# Point mutations in a minibinder against a Cyanophyceae SCP domain-containing protein

The target is an SCP domain-containing protein from Cyanophyceae.

Target sequence: MLTSSSSLAKFNTELLGLTNAERRKAGLPPLQLSAELSQAAQLHAEDMVRNGFFSHTGSDGSKISDRAKAAGYLYSYVGENIAAGYSTPAQTIRQWMGSTGHRRNILKPQYQEIGFGYVSDPSSPYRHYWVQVFGSPR

Starting binder: QPQVVLTAKNARILGELAAQAGVPISLMSAYNPDDPDDEPDEDLGPGYVFFETKEDMEKMMRLLREYLAQ

Backbone model:
Amino acid sequence: MLTSSSSLAKFNTELLGLTNAERRKAGLPPLQLSAELSQAAQLHAEDMVRNGFFSHTGSDGSKISDRAKAAGYLYSYVGENIAAGYSTPAQTIRQWMGSTGHRRNILKPQYQEIGFGYVSDPSSPYRHYWVQVFGSPR
Amino acid sequence: QPQVVLTAKNARILGELAAQAGVPISLMSAYNPDDPDDEPDEDLGPGYVFFETKEDMEKMMRLLREYLAQ
Repeated sequence: MLTSSSSLAKFNTELLGLTNAERRKAGLPPLQLSAELSQAAQLHAEDMVRNGFFSHTGSDGSKISDRAKAAGYLYSYVGENIAAGYSTPAQTIRQWMGSTGHRRNILKPQYQEIGFGYVSDPSSPYRHYWVQVFGSPR
Repeated sequence: QPQVVLTAKNARILGELAAQAGVPISLMSAYNPDDPDDEPDEDLGPGYVFFETKEDMEKMMRLLREYLAQ
């Protein structure tokens, strides 16, 4: 059973709200949801599950900068957090905030926009794959 | 929740070993291409691996050490 895009839509409001709550606590403006960054994030989550890997490098060699451009996002800044194994948005965001590198991405003042990707596949090693992509438009 | 911080490469290896052993783990990685110290070819940020129990963590760290000692 593969996760559909309707599963991402189910979680998008919660993921955005949780991320922006952490930014508000840090005195930062909220991020706006970007369809282009979400497309890049979702395609990468699907790539990881389909091709059996966990990495910021796509199966085609792409990095987040390449994937954002391919989705039509012209950026000044871009960054990416990934996770696998946690089953809920709250758990995933909490764990990212407990990590210096992930927290640094979430709290980077230059980012203005964000996108999310999520796949649930019981046949995959970790079942739940999460991608969070940050951007600052040109 | 029990955790270890490894290189991204070793976290990936541990993930393969945990899958073979049937041990549930969770993984995280972060990437920022604007950081000149981040290497673009691999996941160079810290690899974070989380376990459900301390026993799982000790087992998997033993297996990782055995694998790397080859």

All structures and outcomes here are computed predictions, not measurements, so real binding may differ.

## 1. D43N

Binder Asp43 sits in a loop and hydrogen-bonds to target Ser55. D43N is worth a look, because removing the charge doesn't move predicted binding. Asn43 makes no lasting contact, which suggests the bond is dispensable. The starting binder remains the template, meaning the best design so far.

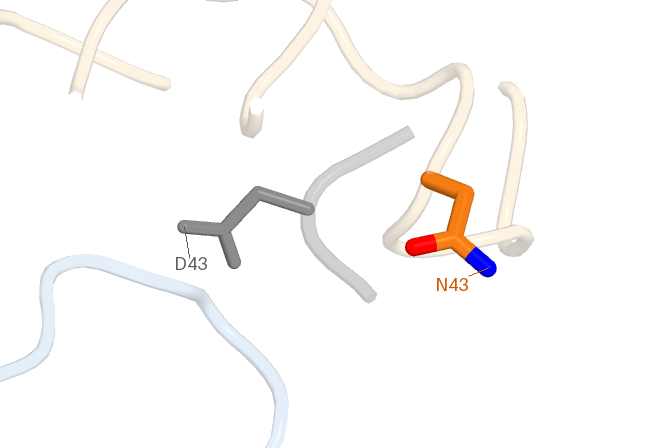
D43N, with the old binder overlaid on the new pose, the old side chain gray and the new one orange; target residues, otherwise blue, are too distant to appear. Only one of the repeated predictions is pictured each time, with dashes for its possible hydrogen bonds; a bond that most other predictions lack is treated as absent in the text.

## 2. D43I

If you swap the same Asp43 for hydrophobic isoleucine, predicted binding stays put. The bond to target Ser55 disappears again with nothing replacing it, so this position seems to contribute little. The template keeps Asp43.

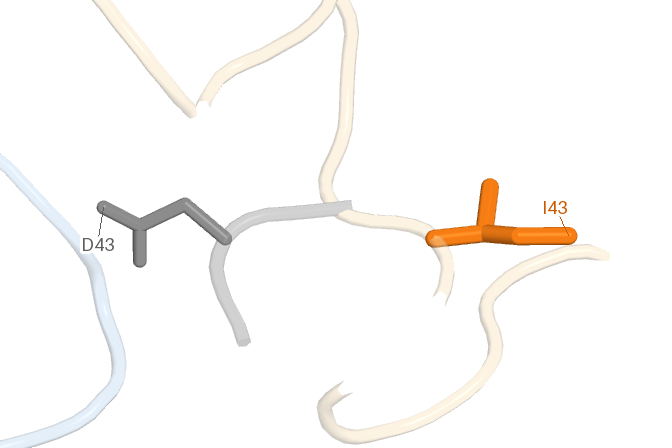
D43I, with the old binder overlaid on the new pose and no target residue near enough to show.

## 3. D41T

Binder Asp41, also in a loop, only grazes target Lys63. The D41T mutant's modelled binding parallels the template's. Thr41 finds no steady partner, as you might expect at the edge of an interface, and is not kept.

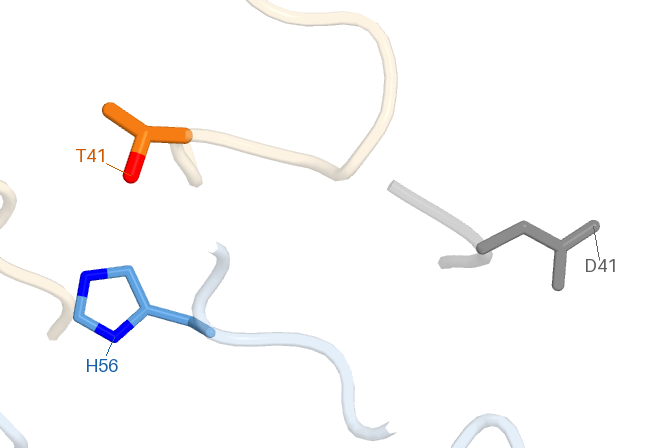
D41T near target His56, with the old binder overlaid on the new pose.

## 4. F50N

Phe50, on the binder's third strand, brushes target Tyr86. Once F50N is made, the binder is expected to grip more tightly than the template does. Asn50 hydrogen-bonds to Tyr86, and binder Met28 gains packing against target Ala83. A small polar amide probably suits this spot better than an underused aromatic ring. F50N joins the template.

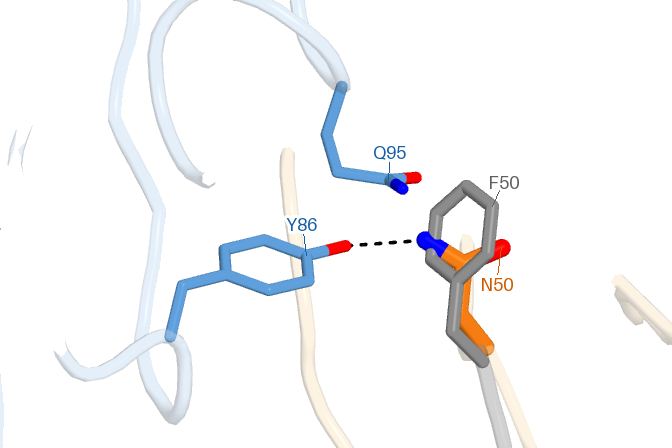
F50N with target Tyr86 and Gln95.

## 5. M28E

Met28, on the binder's second strand, rests against target Ala83, Gln95, Trp96 and His102. With M28E, the predicted hold is essentially unchanged. Glu28 gives up Ala83 and Trp96 but packs against and hydrogen-bonds to target Tyr86, while binder Glu42 gains hydrogen bonds to target Ser55 and the His56 backbone. The polar gains may offset the lost hydrophobic contact. Met28 stays.

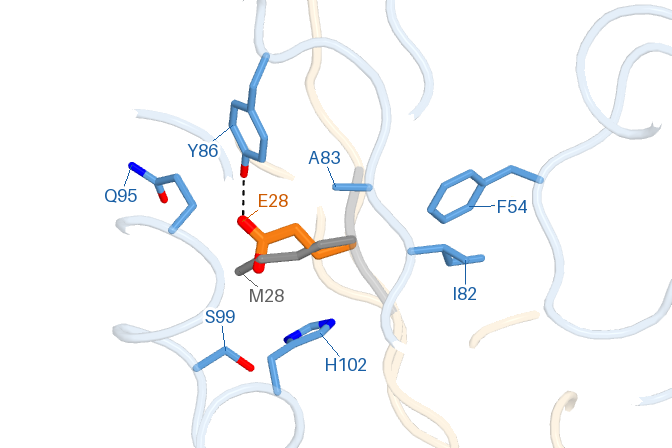
M28E among target Phe54, Ile82, Ala83, Tyr86, Gln95, Ser99 and His102.

## 6. L27D

Binder Leu27, on the second strand, lies against target Phe54 and Tyr126 and pairs its backbone with target Ala84. When it comes to L27D, predicted binding gets far worse. The mutant cannot be placed reliably on the target, so its contacts are unknown. Most likely, burying a carboxylate against aromatic rings is too costly. Leu27 stays.

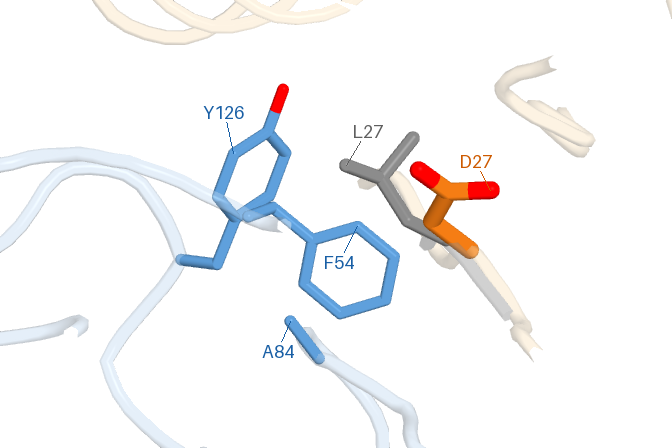
L27D overlaid on the template's pose, with target Phe54, Ala84 and Tyr126.

## 7. L14K

Leu14, in the binder's first helix, makes only glancing contact with target Tyr126. L14K deserves a look, because it severely impairs predicted binding. No dependable bound arrangement emerges. Losing so slight a contact hardly explains that, so the leucine may instead support the binder's own fold. The template retains it.

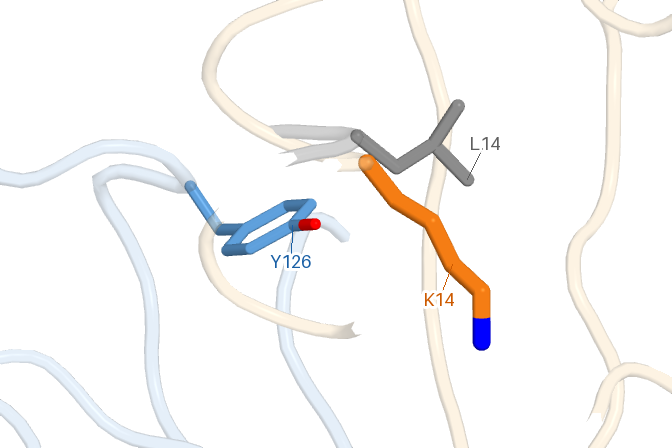
L14K beside target Tyr126.

## 8. S26K

Binder Ser26, on the second strand, sits against target Gly85 and Tyr86. If you make S26K, predicted binding goes up. Lys26 touches the same pair, while binder Gly15 loses a backbone hydrogen bond to target Tyr126 and binder Met28 leaves target Ala83. These contacts don't explain the gain. The template becomes S26K/F50N.

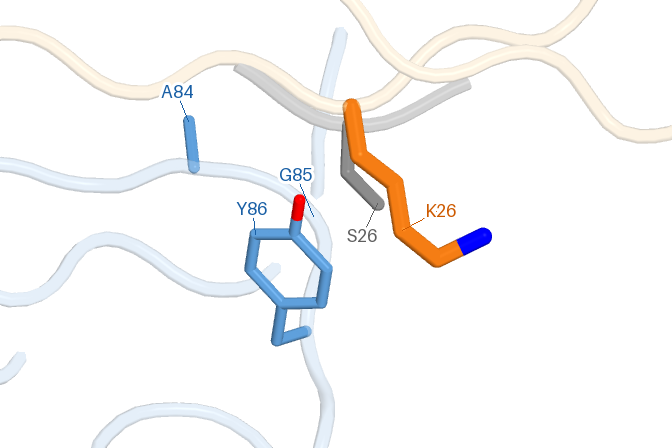
S26K with target Ala84, Gly85 and Tyr86.

## 9. K26I

Isoleucine now replaces the binder's new Lys26, which lies along target Gly85 and Tyr86. In predicted binding, K26I underperforms the template by a wide margin. Ile26 keeps both neighbours, but binder Met28 loses Tyr86, and binder Glu42 loses its hydrogen bond to target Thr57 and its salt bridge to target Lys63. Unlike serine and lysine, isoleucine branches next to the backbone, which may shift how the binder sits. Lys26 stays.

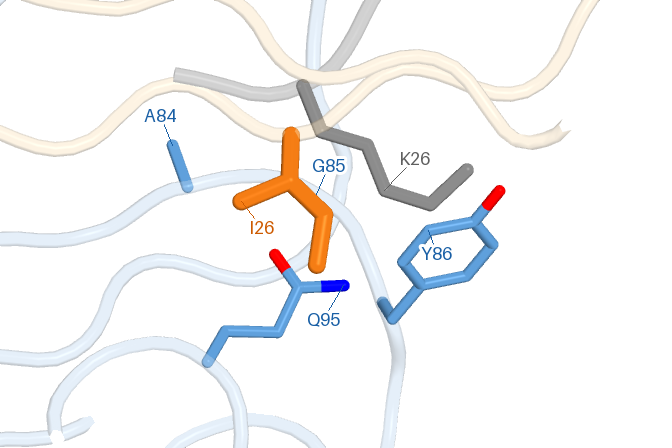
K26I with target Ala84, Gly85, Tyr86 and Gln95.

## 10. G45R

Binder Gly45 is a loop residue with no regular target partner. Once G45R is made, the binder is predicted to grip far more tightly than the template does. Arg45 merely skims target His56, too little to account for the effect. Replacing glycine may stiffen the loop, though that is a guess. The template becomes S26K/G45R/F50N.

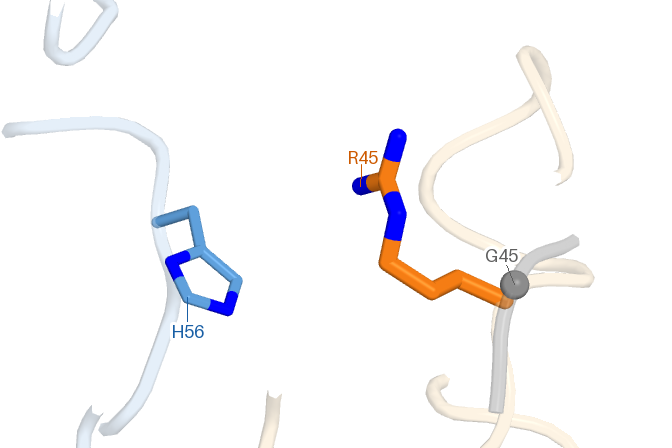
G45R near target His56.

## 11. S29V

Ser29, on the binder's second strand, nestles against target Phe54, His56 and Ile82. Its hydroxyl hydrogen-bonds to His56, and its backbone to target His56, Ile82 and His102. With S29V, the modelled hold loosens sharply.

Val29 keeps the backbone bonds but loses the hydroxyl's bond and the Phe54 contact. Binder Met28 regains target Ala83 and binder Tyr48 bonds to target Ser99, without making up the difference. The site may be too snug for a branched, nonpolar residue. Ser29 stays.

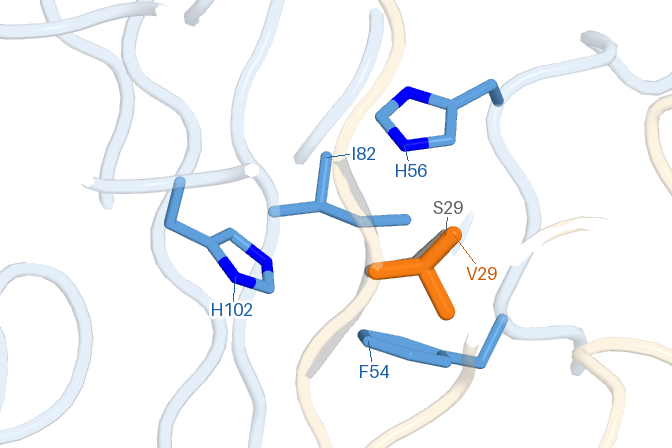
S29V among target Phe54, His56, Ile82 and His102.

## 12. N32G

Binder Asn32, in the loop after the second strand, hydrogen-bonds to target Asn105. As for N32G, predicted binding gets worse. Gly32 only brushes target Gly79, Asn105 and Tyr111. Binder Pro33 and Asp34 come away from target Val78 and Tyr77, respectively, although Asp34 gains a salt bridge to target Lys108. Asn32 probably anchors this loop, and it is kept.

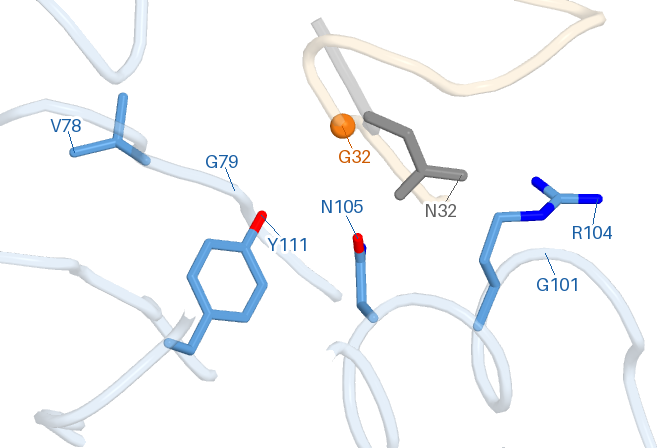
N32G with target Val78, Gly79, Gly101, Arg104, Asn105 and Tyr111.

## 13. S29T

Back at binder Ser29, against target Phe54, His56 and Ile82, threonine keeps a hydroxyl and adds a methyl. S29T merits a look, because it impairs predicted binding. Thr29 preserves the hydrogen bonds but loses its packing against those residues, while binder Met28 gains contact with target Ala83 and binder Glu42 with target His56. A hydroxyl alone is apparently not enough. The template is unchanged.

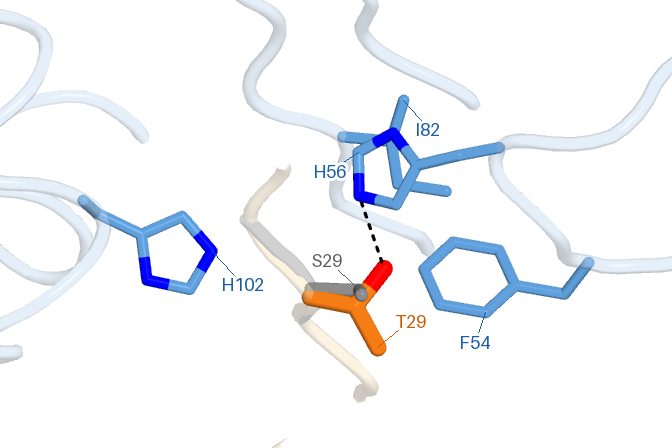
S29T among target Phe54, His56, Ile82 and His102.

## 14. G47V

Gly47, on the binder's third strand, has no persistent target contact. If you make G47V, computed binding goes up. Val47 lightly touches target Phe54, and binder Glu42 gains packing against target Lys63 while losing its bond to target Thr57. Valine favors strands much more than glycine does, so it may help by steadying the sheet. G47V joins the template.

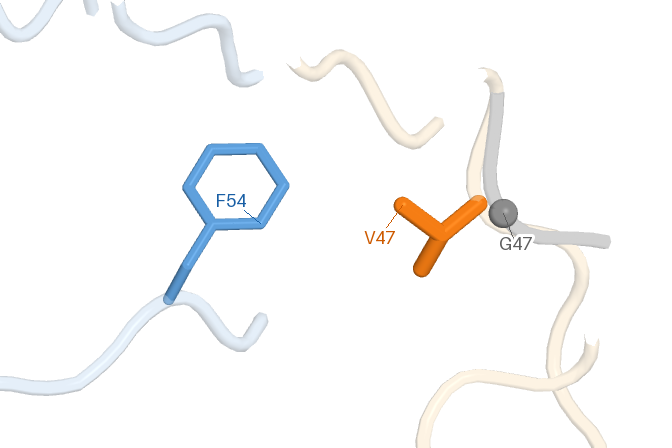
G47V beside target Phe54.

## 15. Y31R

Binder Tyr31 ends the second strand, leaning on target His56 and Ile64 while its backbone bonds to target Glu80 and Asn105. The Y31R mutant's predicted binding roughly matches the template's. Arg31 keeps His56 and the backbone bonds but loses Ile64, and binder Glu42 stops packing against target Lys63. The backbone seems to matter more here than the ring. Tyr31 stays.

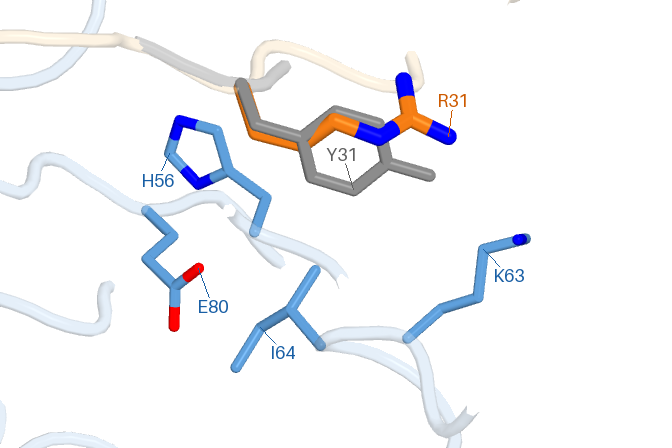
Y31R with target His56, Lys63, Ile64 and Glu80.

## 16. S29T

S29T returns in the template carrying Val47, where binder Ser29 still contacts target Phe54, His56 and Ile82. Once it is made, the binder is expected to grip about as tightly as the template does. This time Thr29 keeps the packing and loses the side-chain bond to His56, which gains a bond from the backbone of binder Tyr31. Across the mutants at position 29, the outcome tracks Phe54 contact better than the hydroxyl's bond, suggesting that fit matters most and depends on the surrounding sequence. Ser29 stays.

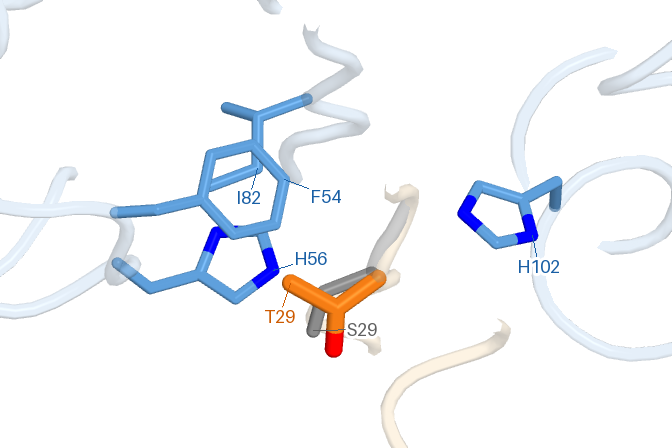
S29T in the Val47 template, with target Phe54, His56, Ile82 and His102.

## What the predictions favor

The best design is S26K/G45R/G47V/F50N, predicted to bind far better than the start, with a confidently modelled interface.

Final binder: QPQVVLTAKNARILGELAAQAGVPIKLMSAYNPDDPDDEPDEDLRPVYVNFETKEDMEKMMRLLREYLAQ

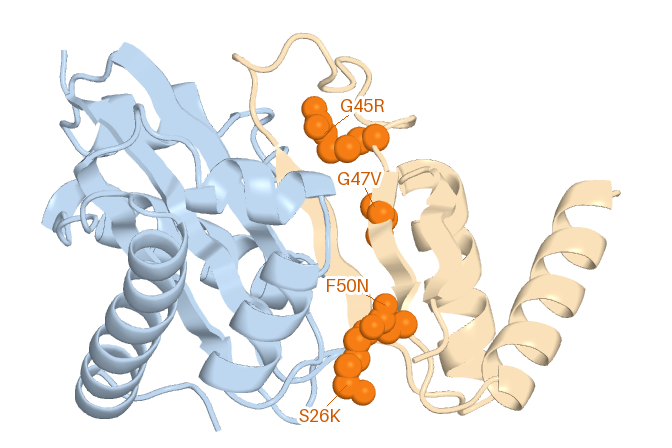
The final complex, with the target pale blue, the binder pale orange and the mutated side chains as orange spheres.

The predictions favor an interface carried by binder residues 26 to 31, a strand whose backbone pairs with target Glu80, Ile82 and Ala84. Along it, they prefer lysine at 26, hydrophobic leucine at 27 against target Phe54 and Tyr126, and a small residue at 29, where serine is the safest tried. Position 28 tolerates glutamate, and 31 tolerates arginine.

Around that strand, they favor binder Asn32 bonding to target Asn105, arginine at 45 and valine at 47 over glycine, and asparagine at 50, whose partner in the final model is target Gln95. Binder positions 41 and 43 appear permissive. The changes to avoid are aspartate at 27, lysine at 14, isoleucine at 26, valine at 29 and glycine at 32.